A nanobody against a DUF1257 domain-containing protein

The starting design is a nanobody that sits against a helix and the adjoining strands of a DUF1257 domain-containing protein from Anaerolineaceae. All structures and outcomes here are computed predictions, untested by experiment.

Target sequence: MSHFSRIQTELMEKEYLLLALKDLGIEYQEGELTIQGFAGTTMPVEIRIPLKFSFDIGFRKGNNGYELVADWYGVRGLNRYQFLKKLKQRYAYHVTRAKLEKQGFALVEEEVKETGQIRLLLRRMQ

Starting design: EVQLQESGGGLVQAGGSLRLSCAASGSSISGALMGWYRQAPGKQREVVAVIFIFDDTAYVDSVKGRFTISRDNAKNTVYLQMNSLKPEDTAVYYCNVGFLNRLGKEEWGKGTLVTVSS

A model of the two together, with the target as the first chain:
């Protein structure tokens, strides 16, 4: 029996989802793809994230945004809660940046050299 | 549909402090993108501070270190703590809300006036 589950993300726009994945350094494939689960079962996805020594994870568009899908019993090396948190943070960053740029403001990431942390600033665009 | 009501504005001496509140109704602000904007006389409305869905924040350079945006999801309210106020902070301050699942559907409050005297 398949143990695929779908996690609602409410992330509506593919563009921002892909930018968020790129920010996290996550390799992905786009297309009419499948991911594999227990006993050779499959699930169709639009975006597939291959994982080493693990079942892959993927995204598919649902009625209320993208759904994160996998047979989670076989997923290794990824905590889905932390993954979704980081993903949503980067997604929200890109949504907000696009909005503020239309208003004439840049959302800027500045590295704090001593700690390596990233700090966010708003600057008027000339 | 979300409705926003700002409060806490007023007249304050330079160097003083004010705390603005933005009470939301009609929908939860948990997981929302919220911000404070201001419009000085004769100028365009401009962003002051934003708070992201997991409470990361960003500030315009002119207010960094002096202003703090925060959120209380239980009270469905966003705050702007304004310290070390300067005359150039004089403006009408507006609250703004947006949602990740409804891009382009943002709502604004009616504004609250902050006047900082020398």
């Amino acid at each position: 029996m398949s143990h695929f589950s779908r996690i609602q993300t409410e992330l509506m726009e593919k563009e921002y989802l892909l930018l968020a994945l790129k920010d996290l350094g996550i390799e992905y494939q786009e297309g009419e793809l499948t991911i594999q689960g227990f006993a050779g079962t499959t699930m169709p996805v639009e975006i597939r994230i291959p994982l080493k020594f693990s079942f892959d994870i993927g995204f598919r568009k649902g009625n209320n945004g993208y759904e994160l899908v996998a047979d989670w019993y076989g997923v290794r090396g990824l905590n889905r809660y932390q993954f979704l948190k980081k993903l949503k943070q980067r997604y929200a960053y890109h949504v907000t940046r696009a909005k503020l740029e239309k208003q004439g403001f840049a959302l800027v990431e500045e590295e704090v050299k001593e700690t390596g942390q990233i700090r966010l600033l708003l600057r008027r665009m000339q | 549909e979300v409705q926003l009501q700002e409060s806490g504005g007023g007249l304050v001496q330079a160097g003083g402090s004010l705390r603005l509140s933005c009470a939301a109704s009609g929908s939860s602000i948990s997981g929302a993108l919220m911000g404070w904007y201001r419009q000085a006389p004769g100028k365009q409305r401009e962003v002051v501070a934003v708070i992201f869905i997991f409470d990361d924040t960003a500030y315009v350079d002119s207010v960094k270190g002096r202003f703090t945006i925060s959120r209380d999801n239980a009270k469905n309210t966003v705050y702007l703590q304004m310290n070390s106020l300067k005359p150039e902070d004089t403006a009408v301050y507006y609250c703004n809300v947006g949602f990740l699942n409804r891009l382009g559907k943002e709502e604004w409050g009616k504004g609250t006036l902050v006047t900082v005297s020398s």

Numbering is sequential along each chain and follows no antibody scheme. In the binder's CDR2, F52 lies among target A92, Y93, T96, L107 and L120, while A58 and Y59 meet the strand carrying target L122. Framework V47 covers target L100, F105 and L122, and in CDR3, E106 forms a salt bridge with target K99. Each step mutates the best design so far.

With Y59L/L103T installed, the nanobody is predicted to be a far inferior binder. Binder Y59 had a backbone hydrogen bond to target L122, and binder L103 lay against target E13, Y16 and V95. The variant cannot be placed reliably, so its contacts offer no explanation.

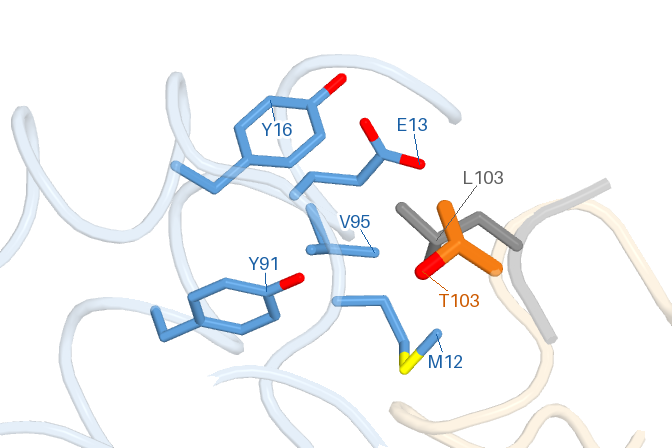
Binder L103T, old side chain in gray and new in orange, with target E13, Y16 and V95 in blue. Here and below, any dashes link polar atoms that lie close in one sampled model; some don't hold up in repeat predictions, and the text doesn't count them.

Incorporating D56T/N96I/L100F is expected to reduce affinity. Binder T56 reaches target L120, and binder F100 keeps the leucine's contacts with target Y91 and A92. An isoleucine side chain, however, cannot replace the hydrogen bond from binder N96 to target K99, which may contribute to the loss.

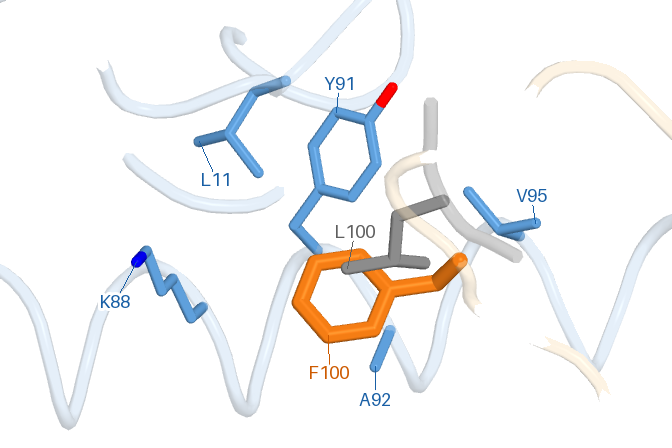
Binder L100F with target Y91, A92 and V95.

For G31N/A32Y/E106D, the computed consequence for complex formation is a large loss. No dependable pose emerges. Neither CDR1 position had a steady partner, so larger residues there may disturb the loop itself, or the shorter aspartate may reach target K99 poorly.

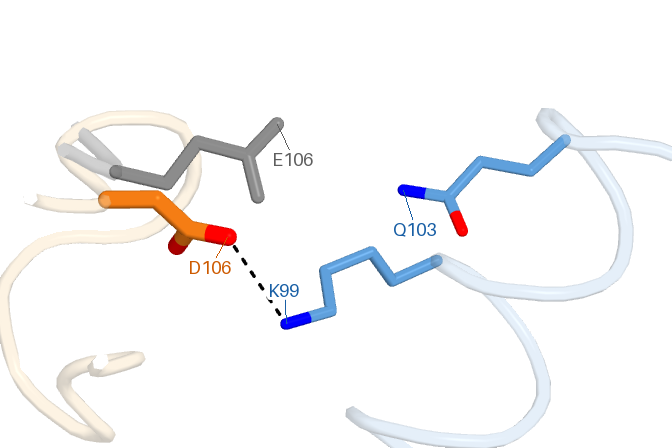
Binder E106D with target K99 and Q103.

When binding is examined for L33F/I53Y, the prediction is a loss relative to the best design so far. Binder F33 meets target K99, where leucine only grazed the helix. But binder I53 rested on target K88 and A92, and tyrosine merely brushes the latter, suggesting that its flat ring fits less well.

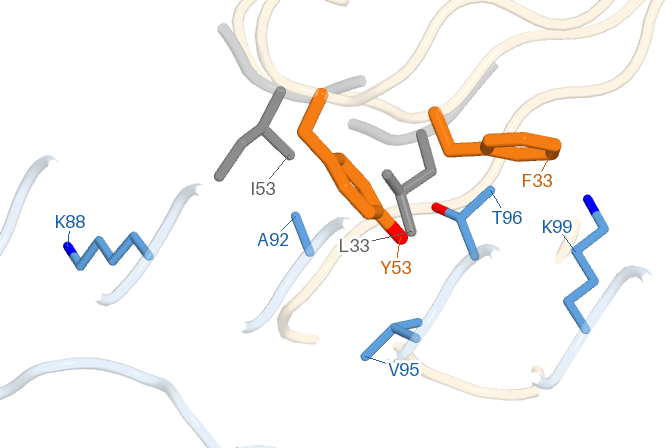
Binder L33F/I53Y with target K88, A92 and K99.

With F52K/F54T/N101Y in place, the design is predicted to bind far less well. It has no convincing placement. Binder F54 had lain along target K85 and Q89, and binder N101 against target M12. A plausible culprit is F52K, which brings a charge into the largely nonpolar site around target A92, Y93 and L120.

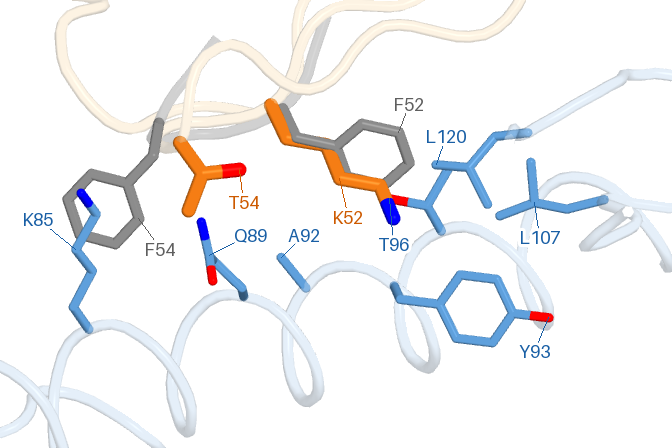
Binder F52K/F54T, laid onto the earlier design's pose, with target K85, Q89, A92 and Y93.

Introducing A58L/Y59D/L103K is expected to reduce affinity sharply. The pose becomes uncertain. Leucine may fit badly where binder A58 tucked against target L120 and L122, and the other mutations add charges that are costly to bury, but these effects cannot be separated.

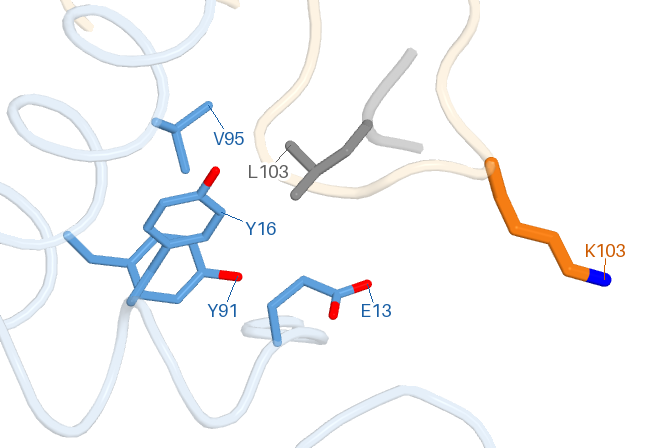
Binder L103K, laid onto the earlier design's pose, with target E13, Y16 and V95.

For L33I/D56E/A58L, the modelled effect on complex formation is a large loss. Again no reliable pose results. Binder L33 and D56 made only glancing contacts, so suspicion falls on A58L, which faces the target's strand and is shared with the previous step.

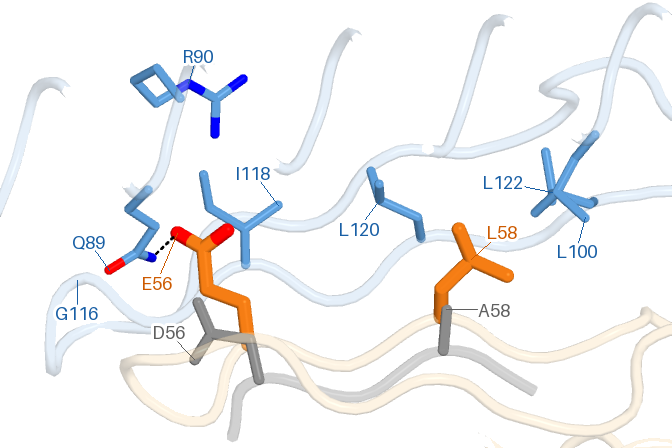
Binder D56E/A58L with target Q89, I118, L120 and L122.

Examined for binding, the F52W/D56N/A58F variant shows a predicted loss against the best design so far. Binder F58 spreads onto target T96, R97 and L100, and binder N56 hydrogen-bonds to target Q89 and the backbone of I118. Yet binder W52 lacks the phenylalanine's contacts with target T96, L107 and L120, and binder E46 loses its salt bridge to target R124. The larger rings seem to be accommodated at a price.

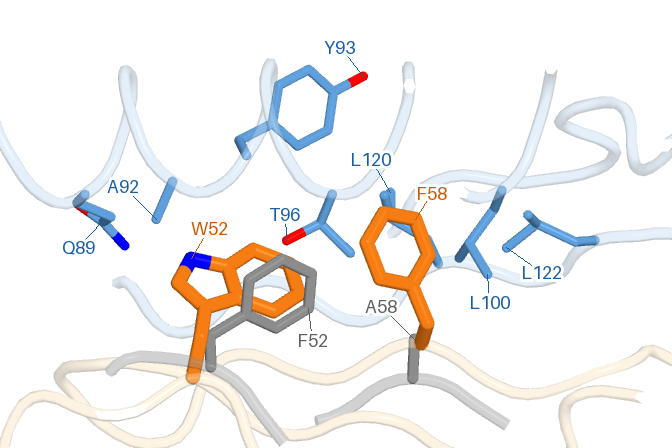
Binder F52W/A58F with target A92, Y93, T96, L120 and L122.

With D56N/E106Y installed, the nanobody is predicted to be a roughly equivalent binder, and the starting design is retained. Binder N56 grazes target Q89 as the aspartate did. Binder Y106 only brushes target K99, so the former salt bridge appears dispensable here.

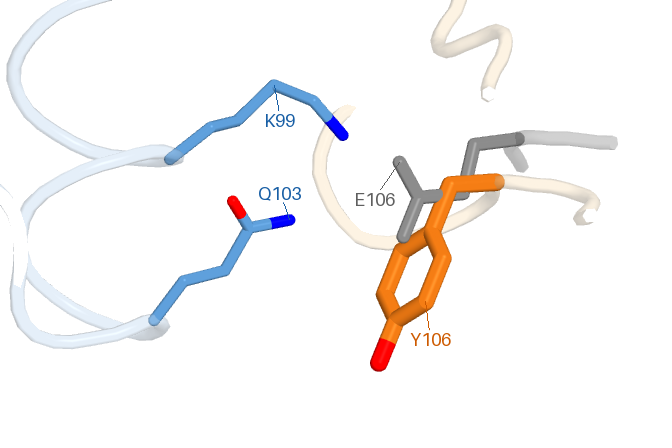
Binder E106Y with target K99 and Q103.

Incorporating A58M/L100F is expected to lower affinity greatly. No trustworthy pose remains. L100F earlier preserved a pose and its contacts with target Y91 and A92, which makes the methionine, facing target L120 and L122, the likelier cause.

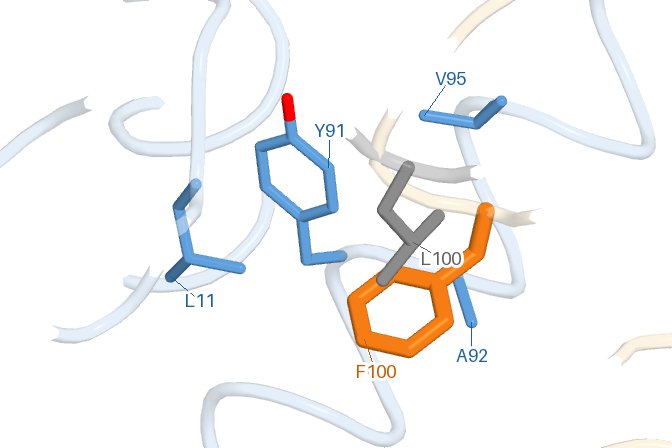
Binder L100F with target L11, Y91, A92 and V95.

For L33Y/D56Y/Y59W, the computed consequence for complex formation is a loss. Binder Y33 settles on target V95 and binder Y56 on target Q89 and I118, replacing faint contacts. Binder W59 keeps the backbone bond to target L122 and extends the pairing to L120. Binder F52 leaves target L107, but the contacts otherwise do little to explain the result.

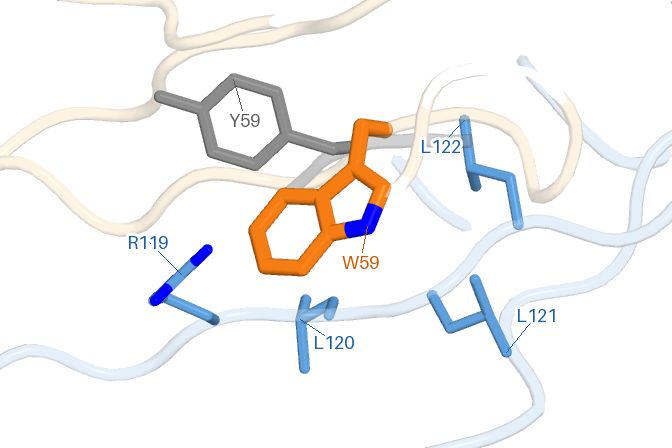
Binder Y59W with target R119, L120, L121 and L122.

When binding is examined for L33V/F54Q/D56V, the prediction is a gain, and this variant becomes the best design so far. Binder V33 remains marginal, and binder Q54 keeps the phenylalanine's contacts with target K85 and Q89. Binder V56 rests on target L120, where aspartate only skimmed target Q89. Trading a charge for a compact nonpolar group there plausibly helps, although that mutation is not isolated.

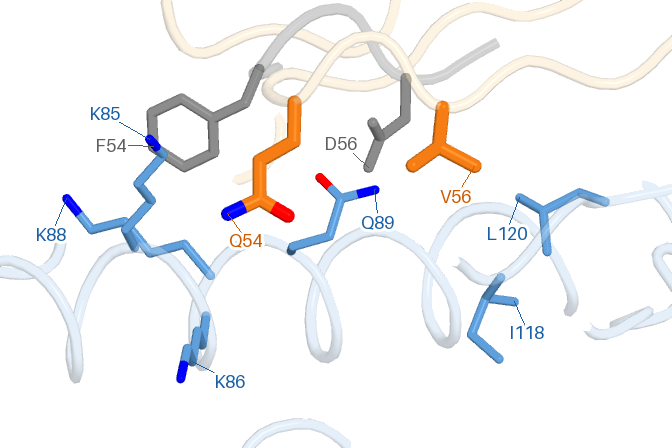
Binder F54Q/D56V with target K85, Q89 and L120.

With V33L/V56I added to that design, the nanobody is predicted to be a superior binder, and both mutations are carried forward. The pose shifts. Binder I56 sits among target Q89, A92, Y93 and I118 instead of on L120, and the restored binder L33 reaches target K99. Binder F52 exchanges target Y93 and T96 for V95. The gain may belong to this reseating as a whole.

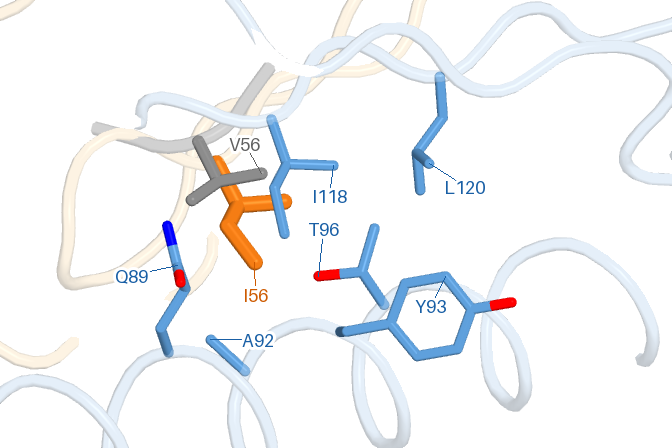
Binder V56I, the old binder laid onto the new pose, with target Q89, A92, Y93 and I118.

Introducing F52W/Y59L/L100P is expected to reduce affinity sharply. Binder W52 leaves target V95 for Y93, T96 and L120. Binder L59 keeps its backbone pairing but loses the tyrosine's contact with target R119. Binder P100 gains contact with target A92 and V95, though proline may also constrain CDR3 unfavorably.

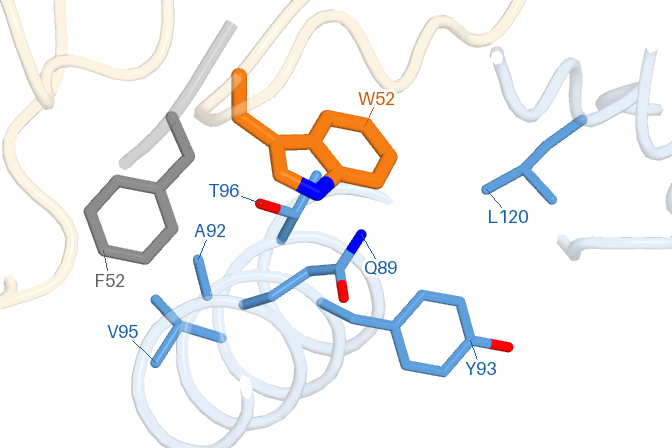
Binder F52W with target A92, Y93, V95, T96 and L120.

For Q54F/I56N/L100F, the modelled effect on complex formation is a large loss. Binder F54 trades target K88 for K85, and binder F100 gains target A92 and V95. Binder N56 hydrogen-bonds to target Q89 but gives up the isoleucine's packing against A92, Y93 and I118, probably a poor exchange.

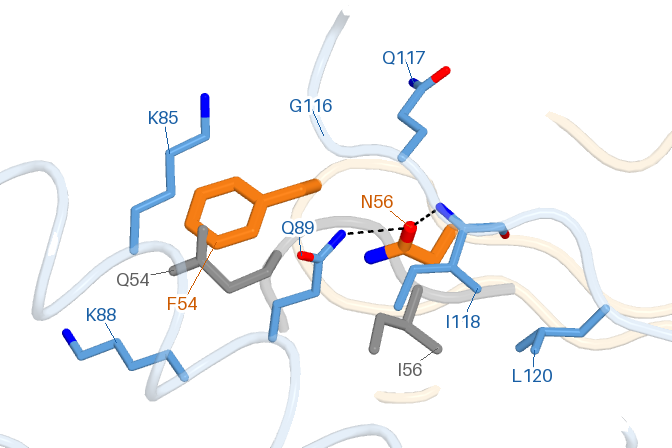
Binder Q54F/I56N with target K85, K88, Q89 and I118.

Examined for binding, the I56V/R102L/L103G variant shows a predicted gain and becomes the best design so far. Binder V56 retains only target A92 among the isoleucine's partners, while binder F52 gains target Y91. Neither CDR3 position had a steady contact, and now binder L102 just grazes target M12. The contacts do not explain the gain, which might reflect altered loop charge or flexibility.

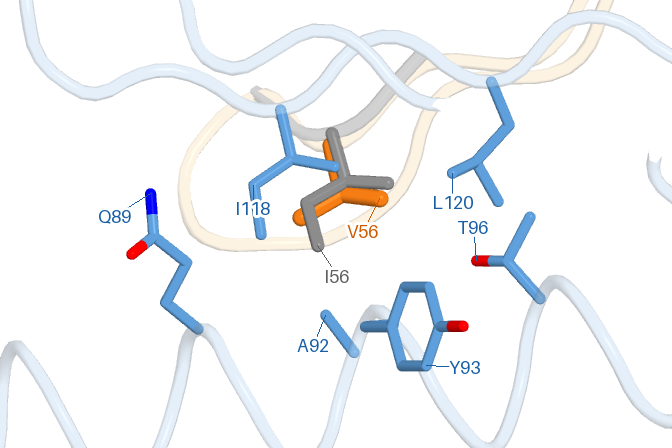
Binder I56V with target Q89, A92, Y93 and I118.

With L33I/F52L/D55L installed, the nanobody is predicted to be a far inferior binder. Binder I33 moves from target K99 to A92, and binder L52 exchanges target Y91 and V95 for Y93 and T96. Binder L55 gains a backbone bond to target I118 but loses the aspartate's hydrogen bond to target Q117. Losing either the ring or that polar contact could be responsible.

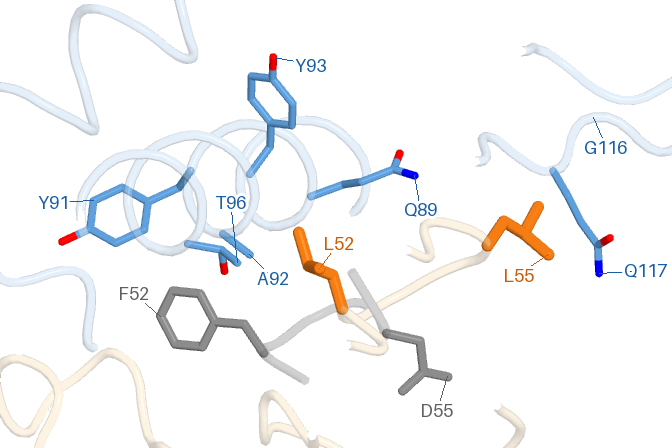
Binder F52L/D55L with target Y91, A92, Y93 and Q117.

The best design overall differs from the start by F54Q/D56V/R102L/L103G. It is predicted to bind far better, with a confidently modelled interface.

Final design: EVQLQESGGGLVQAGGSLRLSCAASGSSISGALMGWYRQAPGKQREVVAVIFIQDVTAYVDSVKGRFTISRDNAKNTVYLQMNSLKPEDTAVYYCNVGFLNLGGKEEWGKGTLVTVSS

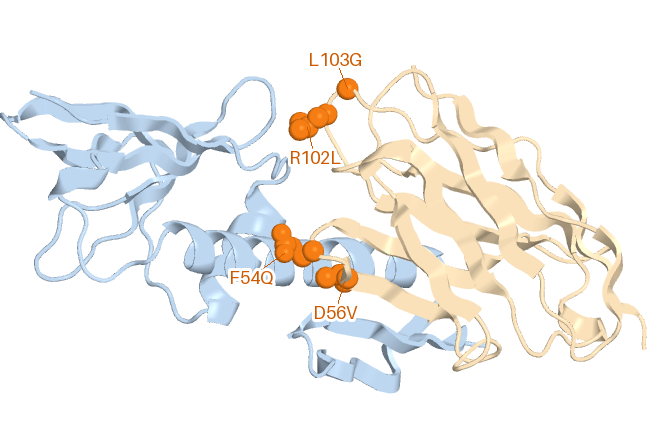
The whole final complex, target in pale blue and binder in pale orange, with side chains that differ from the start as orange spheres.

The predictions favor a binder whose CDR2 holds both the helix and the strand of this target. On the helix, they favor phenylalanine at binder position 52 against target Y91, A92 and V95, isoleucine at 53 and glutamine at 54 near target K88, and a branched nonpolar valine or isoleucine at binder 56. Along the strand, binder T57, Y59 and D61 pair through their backbones with target I118, L120 and L122, with a small alanine at binder 58. Nonpolar binder V47 and V50 cover target L100. Polar contacts complete the interface, joining binder Y37, D55, D61 and K64 to target Q103, Q117, R123 and E109, respectively. CDR3 appears to need neither a large side chain at 103 nor a charge at 106.

Since every step combines mutations, the cautions are inferences. The predictions disfavor designs that enlarge binder A58, replace F52 or Y59, or put aromatic rings at binder positions 33, 53 or 100, even when new contacts appear.